Scientist: The target is the probable endolytic peptidoglycan transglycosylase RlpA, from bacteria: MTRSAENEAELYASKKTGSKLQSGIASYYGKGLHGSRTASGERHNRHEMVAAHRSLPFGTKVKVTNLSNGKEVIVKINDRGPFTRGRVIDLSYGAFSKIENPGKGLTKVKLEVLNSLK

The starting design is a 70-residue minibinder: QPLSDEERALKIARFAQALIDEGASPEEQARRARRRFNVEDATRLIRRELRETDLEPDIKAFFEAFLRQQ

Where does it sit?

Colleague: Around target F83, which binder L10, A13, R14, Q17, E56 and I59 touch. Binder R14, D21, D54 and D58 form salt bridges with target D79, R80, R85 and R54, respectively, and binder D54 and E56 pair backbone to backbone with target R85 and F83. All structures and outcomes here are computed, not measured.

Scientist: What does K11R/A13L do?

Colleague: It is predicted to be strongly beneficial and becomes the working design. In binder helix 1, position 11 releases target L33, which binder E6 and L10 pick up. Binder L13 keeps alanine's contact with target F83 and plausibly covers the ring better, though neither mutation is isolated.

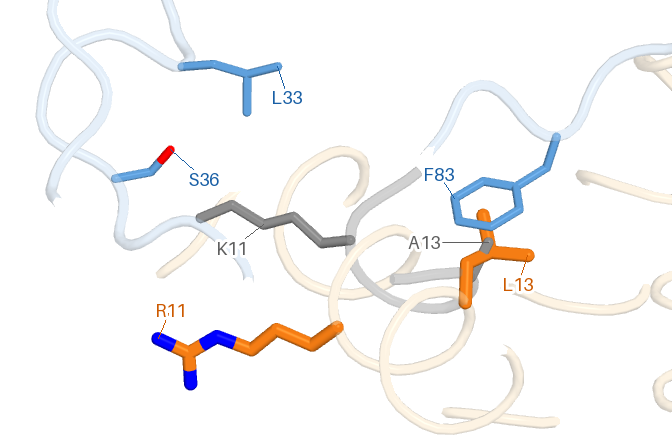
A13L and K11R, with old side chains gray, new ones orange, and target L33, S36 and F83 blue. Each close-up shows one of several predicted models, with close polar atoms joined by dashes; the text goes by what most predictions agree on, which may be fewer bonds.

Scientist: And D54Q/L55T, in the binder's loop?

Colleague: That is predicted to be strongly deleterious, and the mutant cannot be placed reliably. Binder D54 lies against target R85, while binder L55 only grazes the target. Removing a negative charge beside arginine may contribute.

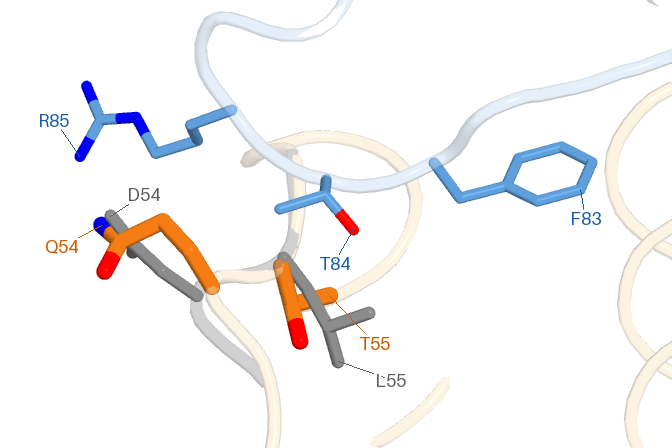
D54Q/L55T laid onto the working design's pose, beside target F83, T84 and R85.

Scientist: How about L13V/D58S?

Colleague: The prediction is sharply deleterious, with no dependable pose. Valine has less reach toward target F83, and serine cannot reproduce binder D58's salt bridge to target R54. Either could matter.

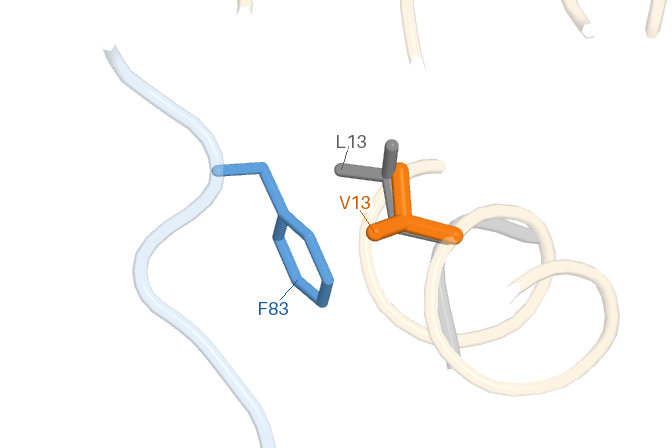
L13V overlaid on the working design's pose, with target F83.

Scientist: What happens with I20E/D54F?

Colleague: It is predicted to be highly deleterious, leaving the placement uncertain. Binder I20 only brushes target R54, and an acid there apparently cannot offset trading the aspartate beside target R85 for a bulky ring.

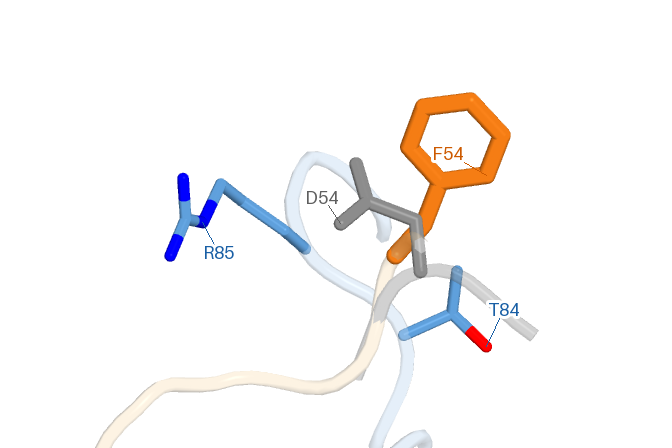
D54F with target T84 and R85.

Scientist: And Q17N/R36E/D41E?

Colleague: This mutant is predicted to be beneficial and becomes the working design. Binder N17 keeps glutamine's hydrogen bond to target R54, adds one to its backbone, and touches target F83 instead of R80. The shorter amide seems to fit well. Binder positions 36 and 41 make no lasting contact before or after, but their more negative charge might also suit this arginine-rich site.

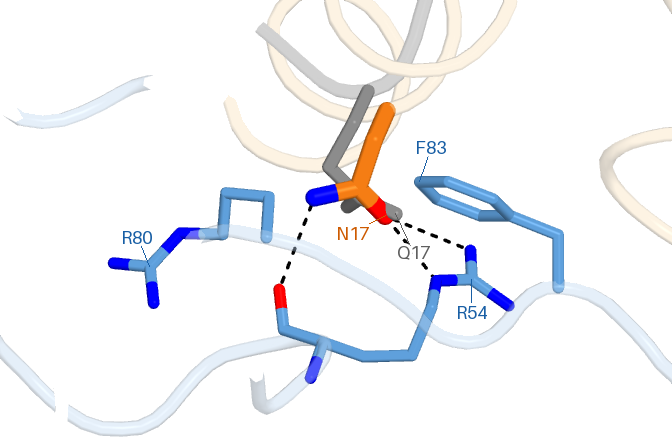
Q17N with target R54, R80 and F83.

Scientist: What about D54P/L55Y?

Colleague: A strongly deleterious effect is predicted. Binder P54 still pairs with target R85's backbone but loses the salt bridge and leans on target T84. Binder Y55 reaches target F83, yet binder E56 stops nestling against target F83 and T84, and binder N17 loses its bond to target R54's backbone. The losses appear to outweigh the gains.

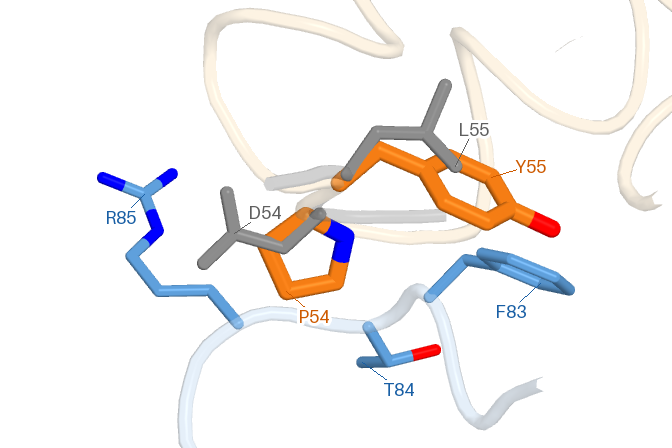
D54P/L55Y with target F83, T84 and R85.

Scientist: How does E56F/P57V fare?

Colleague: It is predicted to be severely deleterious, without a trustworthy pose. In the working design, binder E56 lies along target F83, T84 and R85, while binder P57 skims target R85. Replacing both may reshape the turn into helix 4.

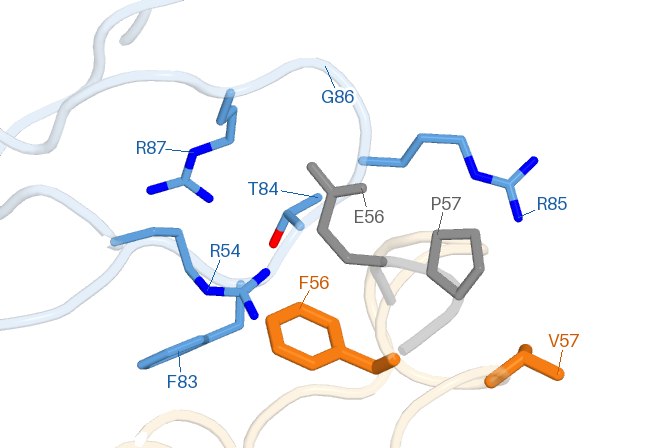
E56F/P57V laid onto the working design's pose, with target R54 and F83 through R87.

Scientist: And E56D/P57Y, at the same positions?

Colleague: That too is predicted to be strongly deleterious, with the placement unresolved. Keeping the charge is not enough here: aspartate may be too short to follow the target loop, or the binder may need its proline.

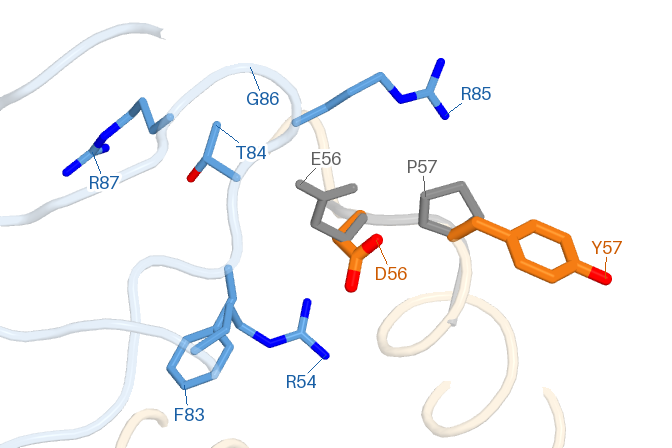
E56D/P57Y laid onto the working design's pose, with target R54 and F83 through R87.

Scientist: What does R8K/F63A do?

Colleague: It is predicted to be beneficial, and both mutations join the working design. Neither binder position, in helices 1 and 4, touches the target steadily before or after. Binder R14 gains contact with target F83, but the contacts do not really explain the result.

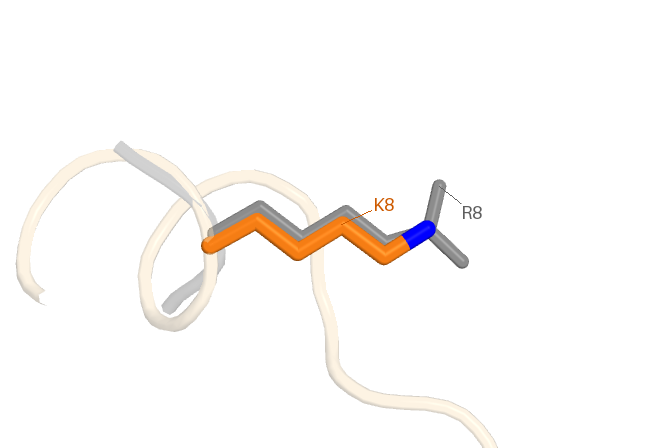
R8K, with no target residue close enough to draw.

Scientist: And E6L/L55Y?

Colleague: The pair is predicted to be highly deleterious, and no reliable pose emerges. Binder E6 rests against target L33, where leucine might seem a natural partner, while tyrosine adds bulk near target F83 and R85. Their effects cannot be separated.

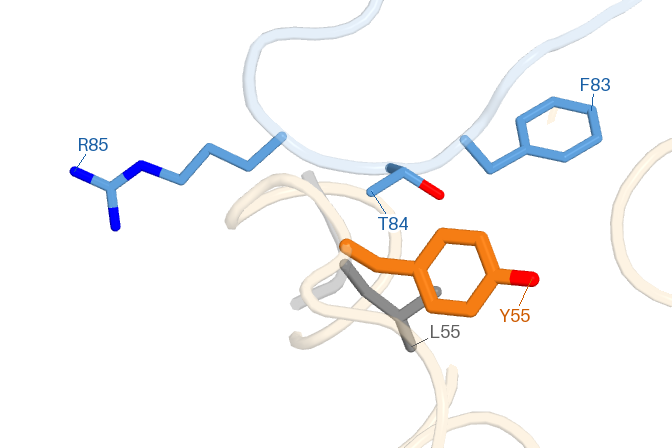
L55Y overlaid on the working design's pose, with target F83, T84 and R85.

Scientist: What about L10M/L13R/L55D?

Colleague: Strongly deleterious, by prediction, with no settled placement. Binder L10 and L13 provide nonpolar contacts to target L33 and F83, respectively. The mutant alters both and puts charges near that ring, which probably prefers hydrocarbon neighbours.

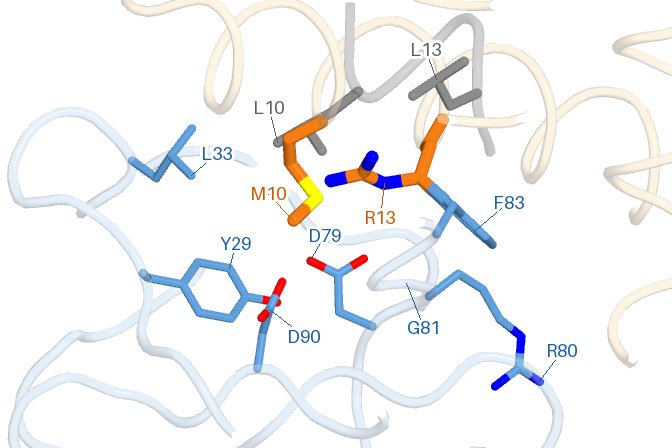
L10M and L13R with target residues including Y29, L33, D79 and F83.

Scientist: How does E7A/N17D/L55A compare?

Colleague: It is predicted to be sharply deleterious, and its pose is uncertain. Alanine trims binder E7, which touches target S36. Aspartate matches binder N17 in size but lacks its hydrogen-bond donor, probably needed for target R54's backbone.

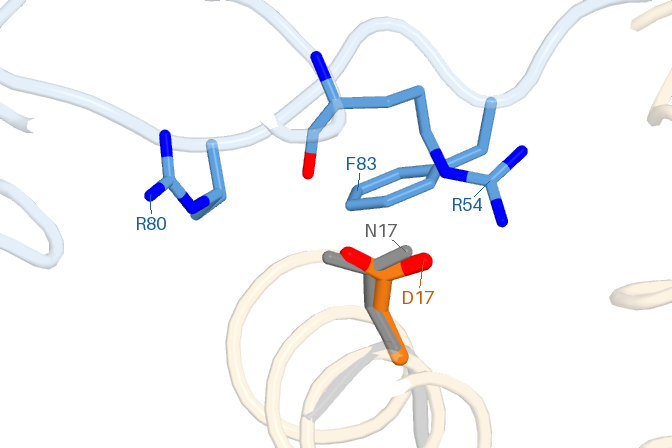
N17D laid onto the working design's pose, with target R54, R80 and F83.

Scientist: And E6V/L13R?

Colleague: This mutant is predicted to be severely deleterious and has no convincing placement. It changes the side chains meeting target L33 and F83. Arginine against the ring is again a suspect, though valine could contribute.

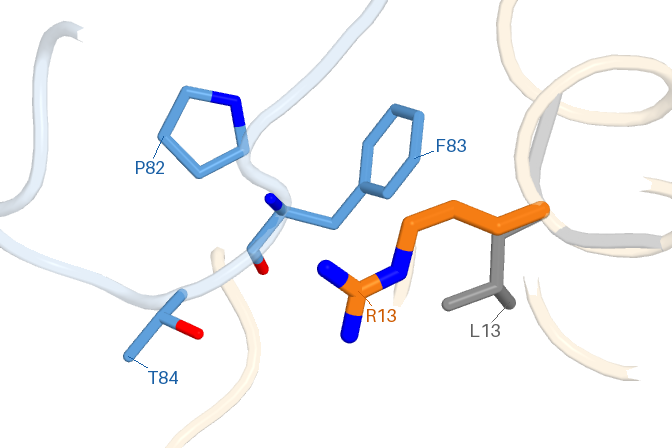
L13R overlaid on the working design's pose, with target P82, F83 and T84.

Scientist: What happens with L13F/N17Q?

Colleague: The predicted effect is strongly deleterious. Both residues still touch target F83, but glutamine loses the bond to target R54's backbone and the binder shifts. Binder E6 and E7 leave target L33 and S36, and binder R14 loses its hydrogen bond to target R37's backbone. The larger side chains may displace helix 1.

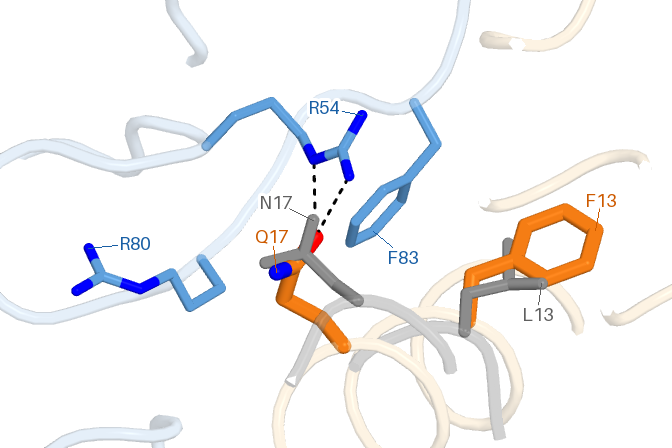
N17Q and L13F with target R54, R80 and F83.

Scientist: And D21N/D54E/D58E?

Colleague: Together they are predicted to be highly deleterious. Binder N21 gains a hydrogen bond to target R54's backbone, and binder E54 forms a salt bridge with target R85. However, binder E58 loses the bridge to target R54, and binder E6, E7 and L10 lose their contacts. An acid's length seems to matter as well as its charge.

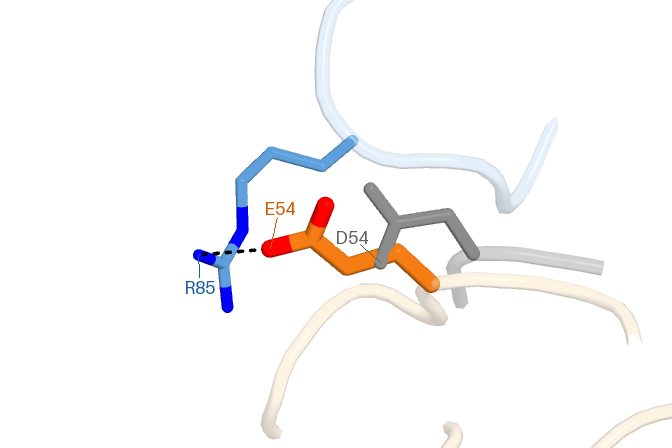
D54E with target R85.

Scientist: What about E7D/D58F?

Colleague: It is predicted to be strongly deleterious, with no dependable pose. The binder's acid beside target S36 shortens, and phenylalanine cannot form a salt bridge with target R54, plausibly the greater cost.

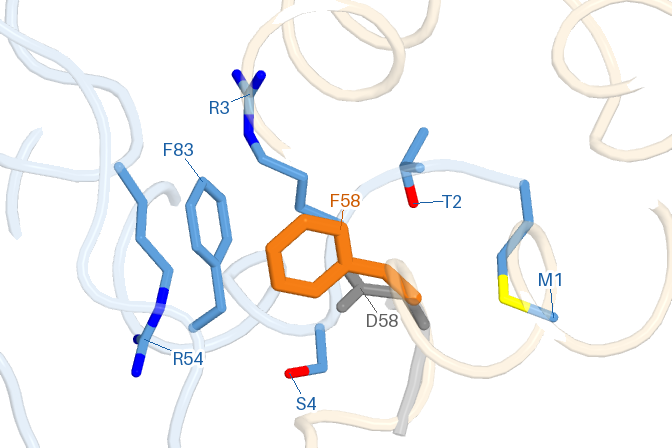
D58F with target M1 through S4, R54 and F83.

Scientist: How does E7A/E56L/I59R fare?

Colleague: The prediction is severely deleterious, and the placement is unclear. All three mutations replace contacting residues. Binder I59 sits against target R54 and F83, so arginine there may both spoil a nonpolar contact and bring like charges together.

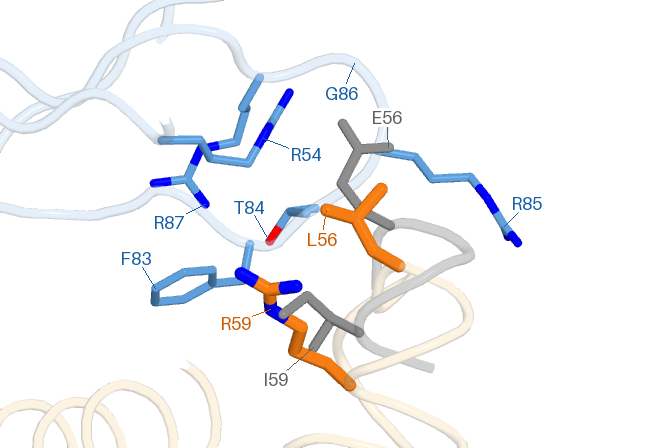
E56L and I59R with target R54 and F83 through R87.

Scientist: And L10T/R14M?

Colleague: That is predicted to be sharply deleterious, without a reliable pose. Methionine cannot replace binder R14's salt bridge to target D79 or its hydrogen bond to target R37's backbone. Threonine also offers target L33 less nonpolar surface, so both may contribute.

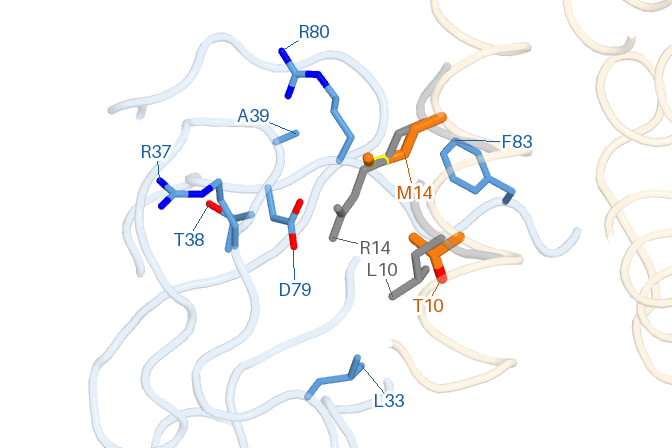
R14M and L10T with target residues including L33, R37, D79 and F83.

Scientist: What does L13Y/I59M do?

Colleague: It is predicted to be strongly deleterious. Binder Y13 still meets target F83, and binder M59 still meets target R54 and F83, but binder E6, E7 and L10 come away from target L33 and S36. Altered shapes around the ring may tilt helix 1.

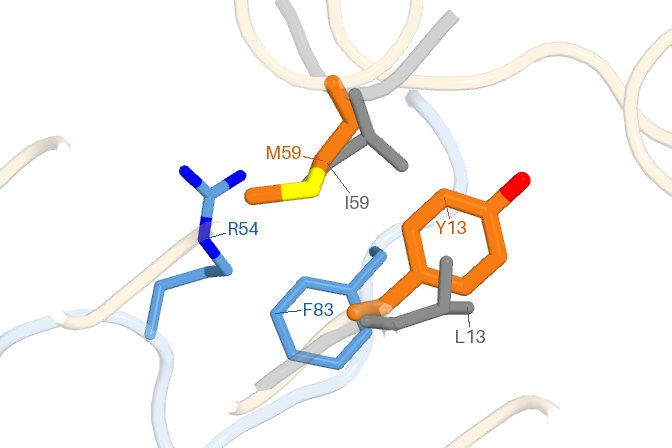
I59M and L13Y with target R54 and F83.

Scientist: Which design is best overall?

Colleague: The one carrying R8K/K11R/A13L/Q17N/R36E/D41E/F63A. Together these are predicted to be strongly beneficial relative to the start, with a confidently modelled interface. Its sequence is: QPLSDEEKALRILRFANALIDEGASPEEQARRARREFNVEEATRLIRRELRETDLEPDIKAFAEAFLRQQ

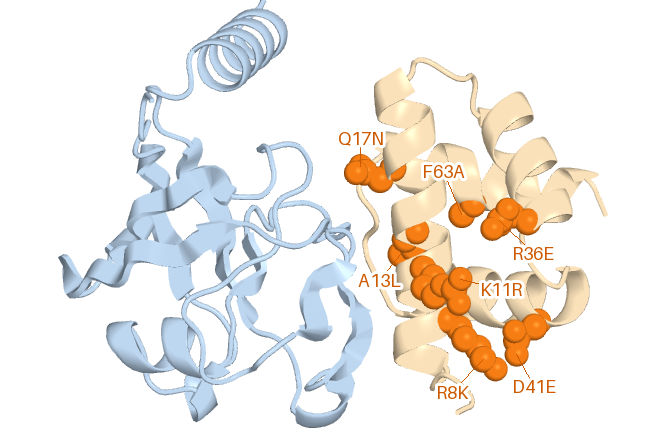
The final complex, with the target pale blue, the binder pale orange, and side chains that differ from the start as orange spheres.

Scientist: So what does this target want from a binder?

Colleague: The predictions favor medium-sized aliphatic side chains around target F83, supplied by binder L13 and I59. Along helix 1, they favor binder E6 and L10 against target L33, binder E7 against target S36, an arginine at 14 for target D79 and R37's backbone, and a short neutral amide at 17 for target R54. In the loop and helix 4, they favor keeping binder D54 and E56 paired with the backbone of target R85 and F83, alongside binder P57 and a short acid at 58 for target R54.

They disfavor mutants that put charged or aromatic residues at binder position 13, rework the binder's 54–58 stretch, or gain a local contact while pulling helix 1 off target L33. Because every mutant combines mutations, these preferences for individual positions remain inferences.